# Minibinder design against a PRC-barrel domain-containing protein

The target was a PRC-barrel domain-containing protein from Candidatus Bathyarchaeota.

Target sequence: MTIVEQLHNKKVITKDEIEVGSISGAVMDDQWRITHLHLALNNETTHKLKYIKPMMGHVNLCLPVHIIENKNEAIYLTKTLEEIKILPGCKTH

Starting binder sequence: DDEEEEEEIYKHYFVVPLSPSAKKKMKKDPEEFLKTPPSSENGYSIKFELDKKGSKKDRIKVKSTLYDKNGNILEEGYFFVLLN

This is the structural model for those sequences.
């Protein structure tokens, strides 16, 4: 059991072993359960996925919790880089 | 400037948007909602505390603390809940 802030800045690694960014936040419900994680894309992945890089901050993707595996050092996805490119940008839910 | 302040928060802090029902509860009574932390396991528990000085109408700063089964503090941190 851990506090959610320990997820902050954890690396996110795809099924095909690509580091795509880091965790910047989490969407929570009224029982304080995480439903999505916010992935702040690194610059390399932002360009690879053809997003427009903002002047400040990062492009954030919303990762539903069922595609992630949290480990001590990093978060691993059950999806490849190609598969995550269809994920929506982060919206409050 | 409010927009520059928000960007510093996103840069340095874990941010927590809430589901619509959770957002409603937080807006109604933030201290009461923060008293209902995640379920504990094996005697471990989490406490949420409102940081009034760090909070504004559209965002709430929360201190979280993880306790072990003996009441020792294992982890401490802050996050912001966004209400807009």
């Amino acid at each position: 059991m851990t506090i959610v802030e320990q997820l902050h800045n954890k690396k996110v690694i795809t099924k095909d072993e690509i580091e795509v960014g880091s965790i910047s936040g989490a969407v929570m419900d009224d029982q304080w359960r995480i439903t999505h994680l916010h992935l702040a894309l690194n610059n390399e992945t932002t360009h690879k996925l053809k997003y427009i890089k903002p002047m400040m901050g990062h492009v954030n993707l919303c990762l539903p919790v069922h595609i992630i595996e949290n480990k001590n050092e990093a978060i691993y996805l059950t999806k490849t880089l190609e598969e995550i490119k269809i994920l929506p940008g982060c919206k409050t839910h | 400037d409010d927009e520059e302040e928000e960007e510093e928060i996103y840069k340095h802090y874990f941010v927590v948007p809430l589901s619509p029902s959770a957002k409603k509860k937080m807006k109604k009574d933030p201290e009461e909602f923060l008293k209902t932390p995640p379920s504990s396991e094996n005697g471990y528990s989490i406490k949420f505390e409102l940081d009034k000085k760090g909070s504004k109408k559209d965002r709430i700063k929360v201190k979280s603390t993880l306790y072990d089964k003996n009441g020792n503090i294992l982890e401490e941190g802050y996050f912001f809940v966004l209400l807009n």

All structures and binding outcomes here were predicted by computation, and none was measured.

## Step 1: P17F and G77H

The P17F/G77H variant was expected to bind about as tightly as the starting design, which remained the parent sequence. In the binder's first strand, P17 had packed against target V27 and H38 and made a backbone hydrogen bond with target M28. F17 added a backbone bond to target A26 and traded V27 for H93. H77, in the fourth strand, rested against target E5, which glycine had only grazed. Losses elsewhere, including binder F14's contact with target L7, may have offset these gains.

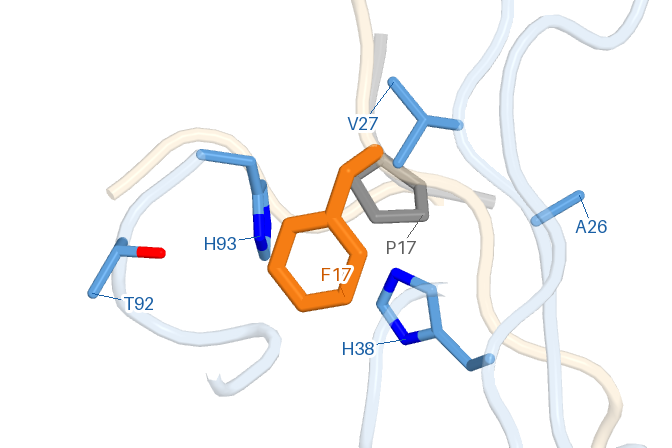
P17F near target A26, V27, H38 and H93, with the old side chain in gray, the new one in orange and target residues in blue. Throughout, dashed lines are the polar contacts of just the one model drawn; the discussion ignores those that don't recur across predictions.

## Step 2: F14M

F14M was examined next, and predicted binding was enhanced. In the first strand, F14 had lain against target V4, E5, L7, H8, S24, G25 and A26. Methionine kept this patch, except that it reached I23 in place of S24. A flexible, nonpolar chain probably fitted between the target's helix and strand better than a rigid ring. The variant became the parent sequence.

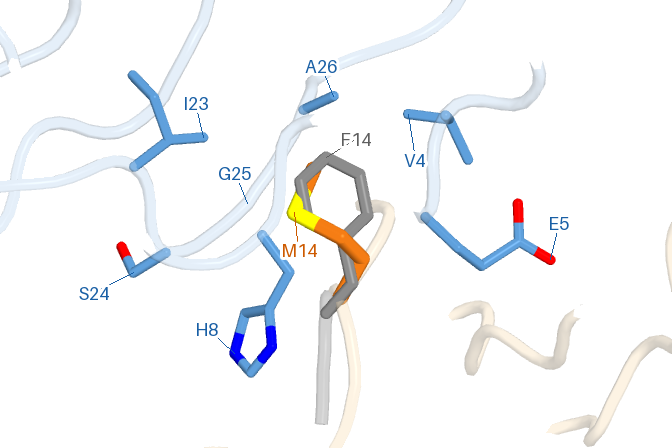
F14M among target V4, E5, H8 and I23 to A26.

## Step 3: L34G

Under L34G, predicted affinity fell sharply, and the mutation was dropped. L34, in the binder's third helix, had packed against target W32, whereas glycine made no lasting contact. Binder L18 picked up contact with W32, but V15 lost its backbone bond to target A26. Removing leucine likely cost hydrophobic cover for the tryptophan, and glycine may also have loosened the helix.

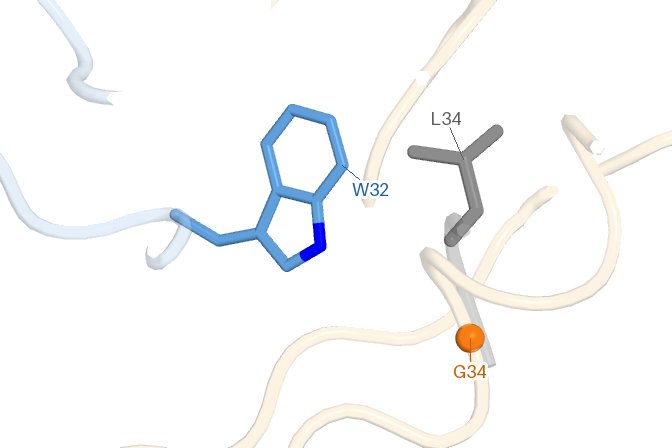
L34G beside target W32.

## Step 4: L18Y

L18Y badly hurt predicted binding and was not kept. L18, in the first strand, had packed against target M28. The variant could not be placed on the target with confidence, so its contacts were unknown. A larger ring with a polar hydroxyl may have been hard to fit into this nonpolar spot.

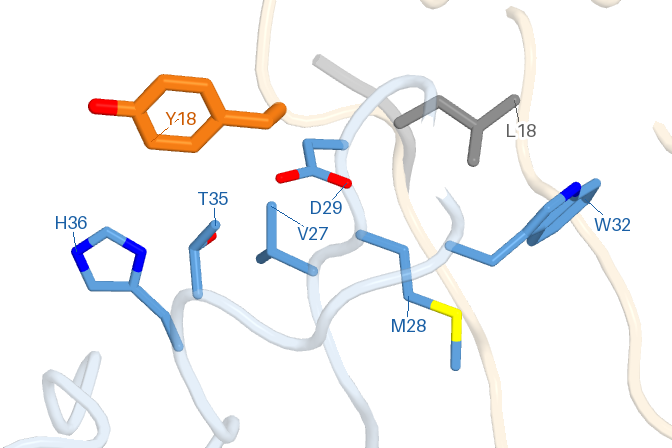
L18Y laid onto the earlier design's pose, near target V27, M28, D29 and W32.

## Step 5: P17V

The P17V variant gained predicted affinity and became the parent sequence. V17 gave up proline's packing on target V27 and H38 but made backbone hydrogen bonds with both A26 and M28. Binder Y13 also gained a backbone bond to target H8, and L18 reached target W32.

Unlike proline, valine has a backbone NH to donate, and its branched side chain suits a strand. F17 had made the same bonds without a net benefit, so valine's shape may also have mattered, although G77H clouded that comparison.

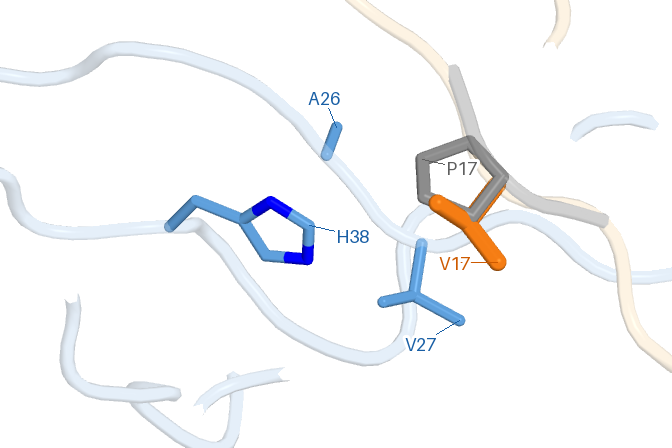
P17V beside target A26, V27 and H38.

## Step 6: H12R

With H12R, the binder was expected to hold the target about as tightly as before, and the parent sequence stayed. Histidine and arginine at this first-helix position both only brushed target H8, so the added charge apparently had no partner.

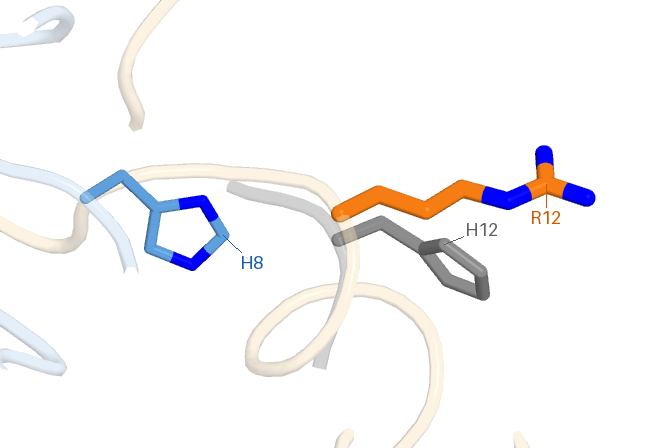
H12R near target H8.

## Step 7: P38I

P38I was examined, and modelled binding was essentially unaffected. Both proline and isoleucine in this binder loop packed against target W32, suggesting that either nonpolar side chain would serve. A backbone hydrogen bond to W32 shifted from binder T36 to F33. The mutation was not carried forward.

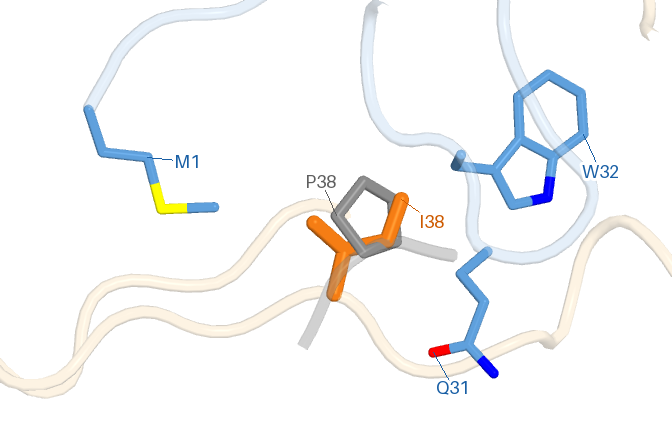
P38I with target M1, Q31 and W32.

## Step 8: Y10R and S64E

Under Y10R and S64E together, predicted affinity went up, and both entered the parent sequence. Y10, in the first helix, had scarcely reached target H8. R10 bonded to H8 through its own backbone and also hydrogen-bonded to target H38 and to the side chain and backbone of S24. Arginine's length and multiple donors suit such a polar patch.

In the third strand, S64 had hydrogen-bonded to target E5. E64 instead packed against target I3 and V4 and bonded to the V4 backbone. A carboxylate is a good partner for the exposed NH groups at the start of a helix, as V4's probably was. Neither mutation was tested alone, so the gain could not be assigned to one.

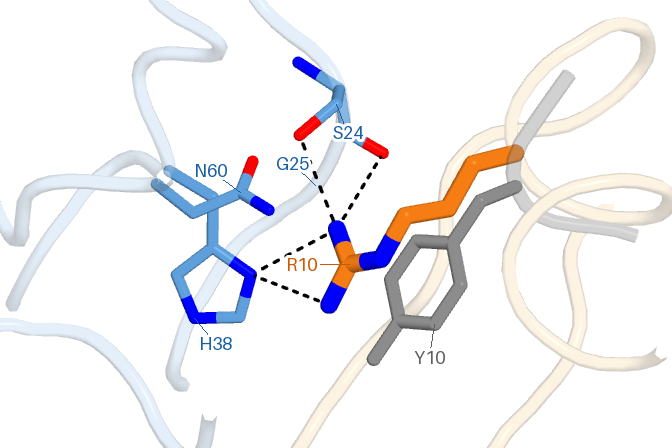
Y10R with target S24, G25, H38 and N60.

## Step 9: I46L

I46L made no real difference to predicted binding and was left out. I46, in the second strand, had packed against target M1, while leucine only skimmed target I3. Binder S21 gained a hydrogen bond to target D30. The isoleucine's contact with M1 appeared dispensable.

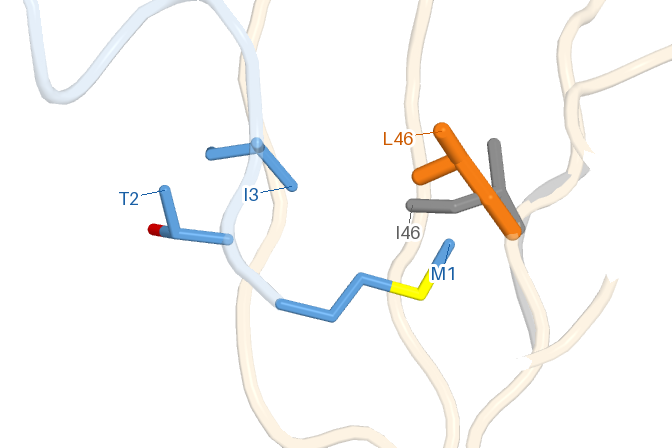
I46L near target M1, T2 and I3.

## Step 10: S19T and I46L

The S19T/I46L variant kept roughly the same predicted affinity, so the parent sequence was retained. In the loop after the first strand, T19 preserved serine's backbone bond with target M28 and added packing against D29. L46 again lost close packing on target M1. These conservative swaps seemed to rearrange only minor contacts.

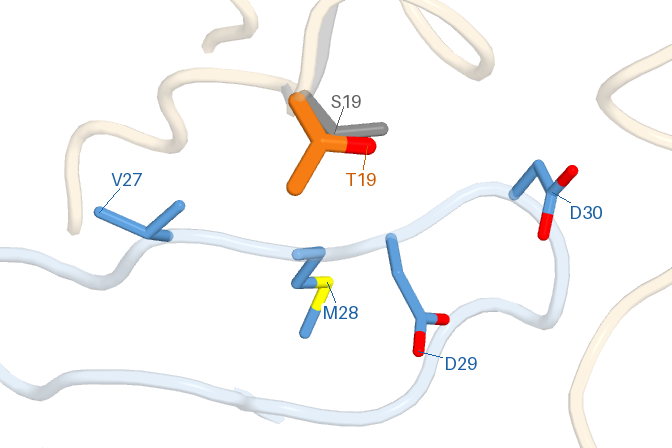
S19T beside target V27, M28, D29 and D30.

## Step 11: M14H and E64V

The M14H/E64V variant was expected to bind much more weakly than the parent sequence and was discarded. H14 hydrogen-bonded to target H8 and touched V4 and E5, but lost methionine's packing on L7, I23 and G25. V64, whose side chain cannot accept a hydrogen bond, lost the grip on target I3 and V4.

Backbone bonds from binder R10 and Y13 to target H8, and from V15 to target S24, also disappeared, and binder E75 came close to the like-charged target E5. A polar ring in a largely nonpolar site and the loss of the V4 bond could each have contributed.

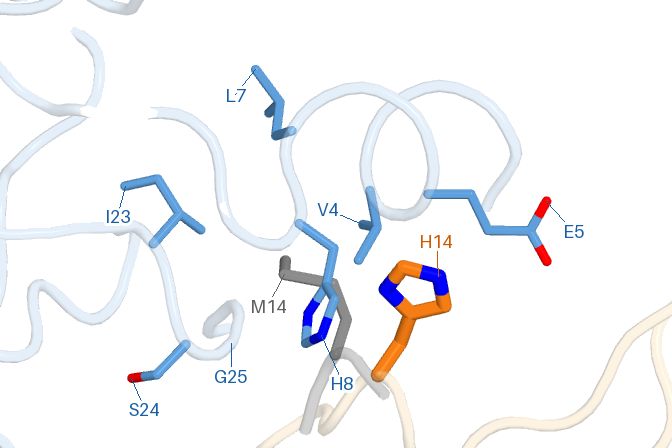
M14H among target V4, E5, L7, H8, I23, S24 and G25.

## Step 12: S19T

S19T was examined on its own, and predicted binding was about unchanged. The backbone bond with target M28 persisted, and threonine again packed against target D29, while binder L18 shifted from target W32 to M28. The main-chain bond, which either residue could supply, probably mattered more than the extra methyl group. The parent sequence kept serine.

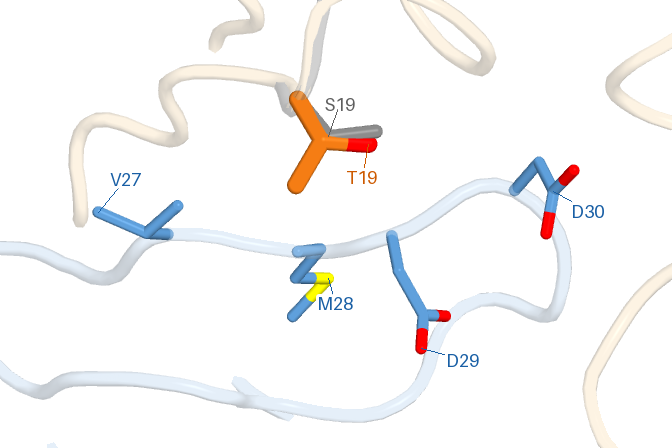
S19T with target V27 to D30.

## Step 13: H12R and P37A

Under H12R and P37A, predicted affinity held steady, and neither was adopted. Binder position 12 still only grazed target H8, and loop position 37 only grazed target W32. Binder R10 lost a hydrogen bond to target S24 but gained one to the T92 backbone, and V17 reached target T92 and H93. These exchanges brought no apparent net benefit.

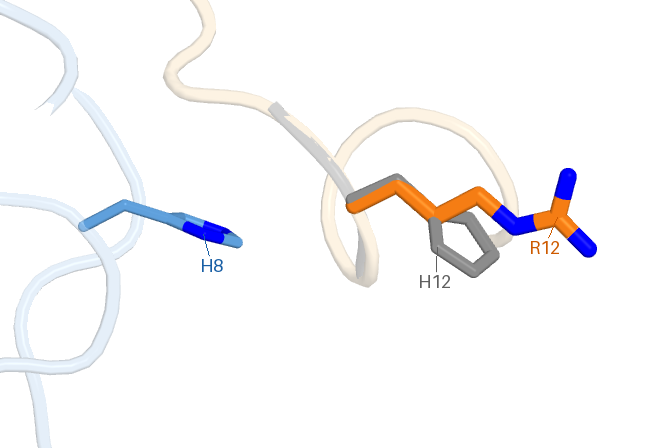
H12R beside target H8.

## Step 14: M14T and V15T

M14T with V15T hurt predicted binding, and the parent sequence stayed. T14 hydrogen-bonded to the backbone of target V4 and H8 and still touched V4 and G25, but no longer packed against L7, H8 or I23. Its neighbor T15 kept the backbone pairing with target A26 but bonded to the S24 backbone through its side chain instead of its main chain. The new polar bonds probably did not repay the lost packing and strand pairing, though the two mutations' effects were not separated.

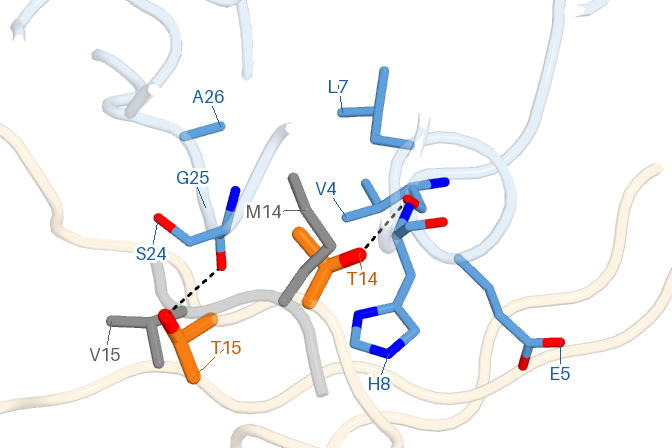
M14T and V15T with target V4, E5, L7, H8, S24, G25 and A26.

## Step 15: M14Y and V15T

The M14Y/V15T variant lost a great deal of predicted affinity and was set aside. Y14 covered much of methionine's patch but touched target A26 instead of I23, and T15 kept both strand pairings, with target S24 and A26. Binder R10 and Y13 lost their backbone bonds to target H8, and R10 lost a bond to S24.

This variant fared worse than M14T/V15T, which suggested that tyrosine was the poorer fit at position 14. Its bulky ring may have displaced the neighboring binder residues.

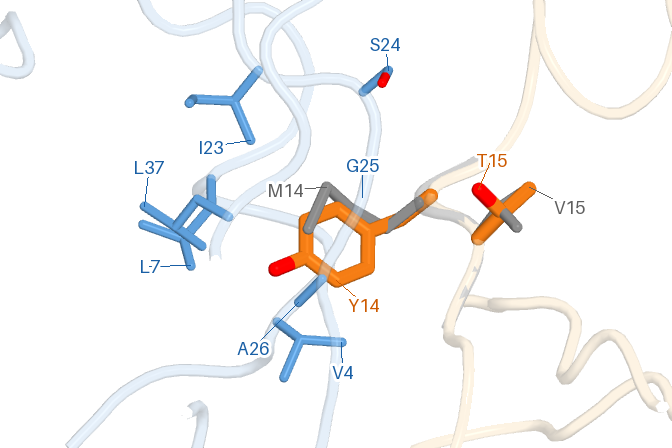
M14Y and V15T among target V4, L7, I23 to A26 and L37.

## Step 16: E3D

The E3D variant was expected to bind about as well as the parent sequence and did not replace it. E3, in the first helix, had no persistent target contact, and D3 only brushed target H93. Shortening an acidic side chain at the periphery seemed to matter little.

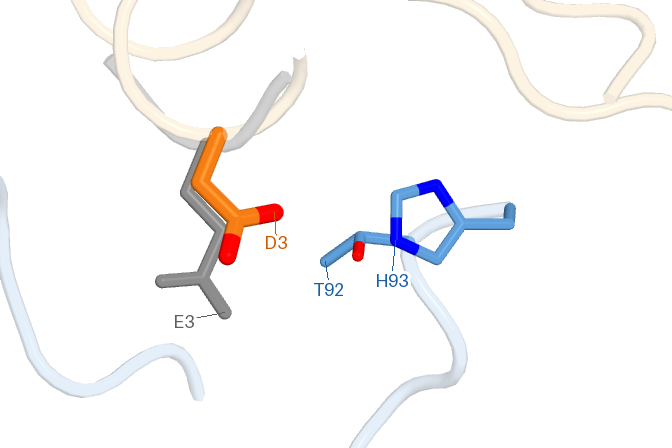
E3D near target T92 and H93.

## Step 17: S45T

S45T was examined, and predicted binding was largely unaffected. Both residues at this second-strand position lay just within reach of target M1. Hydrogen bonds appeared elsewhere, from binder E7 to target N60 and from S21 to target D30, without evident benefit. The parent sequence was unchanged.

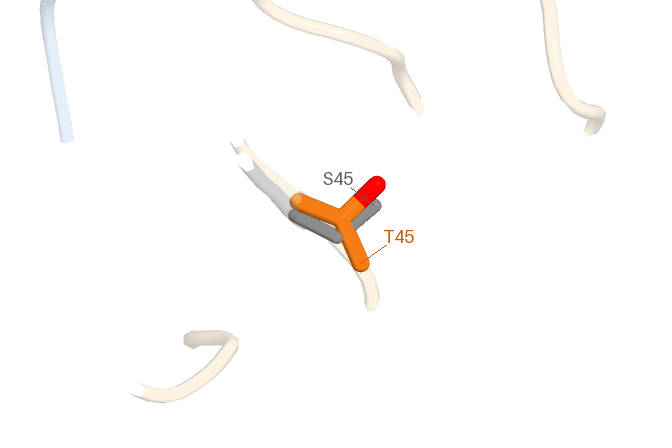
S45T, with no target residue close enough to be drawn.

## Step 18: E3L and E64Q

Under E3L and E64Q, predicted affinity stayed about level, and neither was kept. L3 gained packing against target M56. Q64 lost the packing on target V4 but retained the contact with I3 and the hydrogen bond to the V4 backbone. An amide can accept that bond too, so a negative charge may not have been essential, although L3 could have masked a small loss.

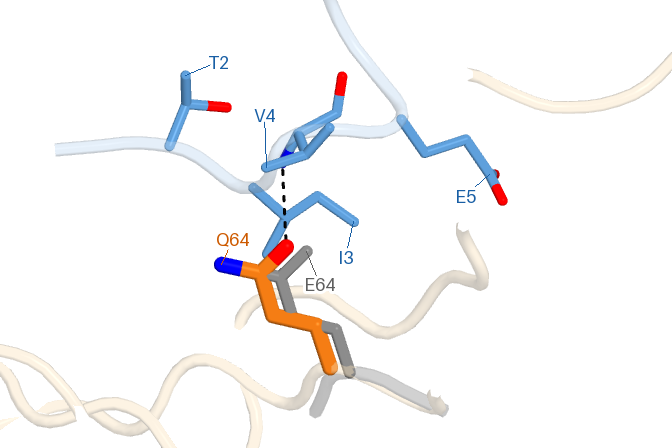
E64Q beside target T2, I3, V4 and E5.

## The resulting design

The best design carried Y10R, F14M, P17V and S64E. It was predicted to bind far better than the starting design, with a confidently modelled interface.

Final binder sequence: DDEEEEEEIRKHYMVVVLSPSAKKKMKKDPEEFLKTPPSSENGYSIKFELDKKGSKKDRIKVKETLYDKNGNILEEGYFFVLLN

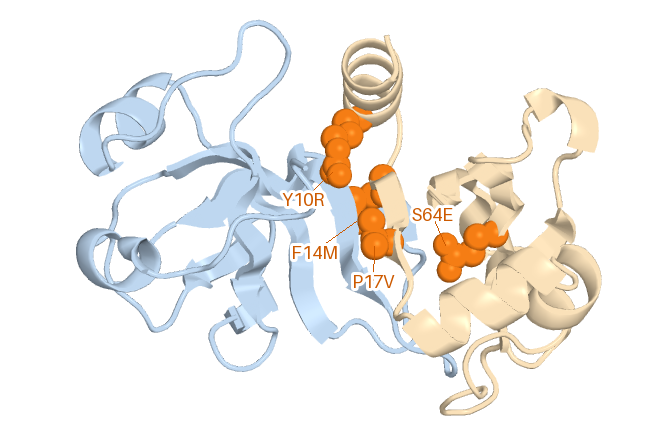
The whole final complex, with the target in pale blue, the binder in pale orange and the side chains that differ from the start as orange spheres.

## What the target wanted from a binder

The predictions favored a binder strand paired along target S24, A26 and M28 through the backbone of V15, V17 and S19, with valine preferred to proline at position 17. Beside this strand, position 14 did best with flexible, nonpolar methionine against target V4, L7, H8, I23 and G25. Phenylalanine was weaker in the models, and histidine, threonine and tyrosine each appeared only in double mutants predicted to lose affinity.

Target W32 was best served by a hydrophobic surround, formed by binder L18, M26, F33, L34, P38, F48 and F79. The predictions argued strongly against removing the side chain at position 34 or enlarging position 18 to tyrosine.

Among polar contacts, the models favored the combination of a long donor at position 10, reaching target S24 and H38, and an acceptor at position 64, glutamate or possibly glutamine, meeting the V4 backbone. The substitutions tried at binder positions 3, 12, 19, 37, 38, 45 and 46 made little predicted difference.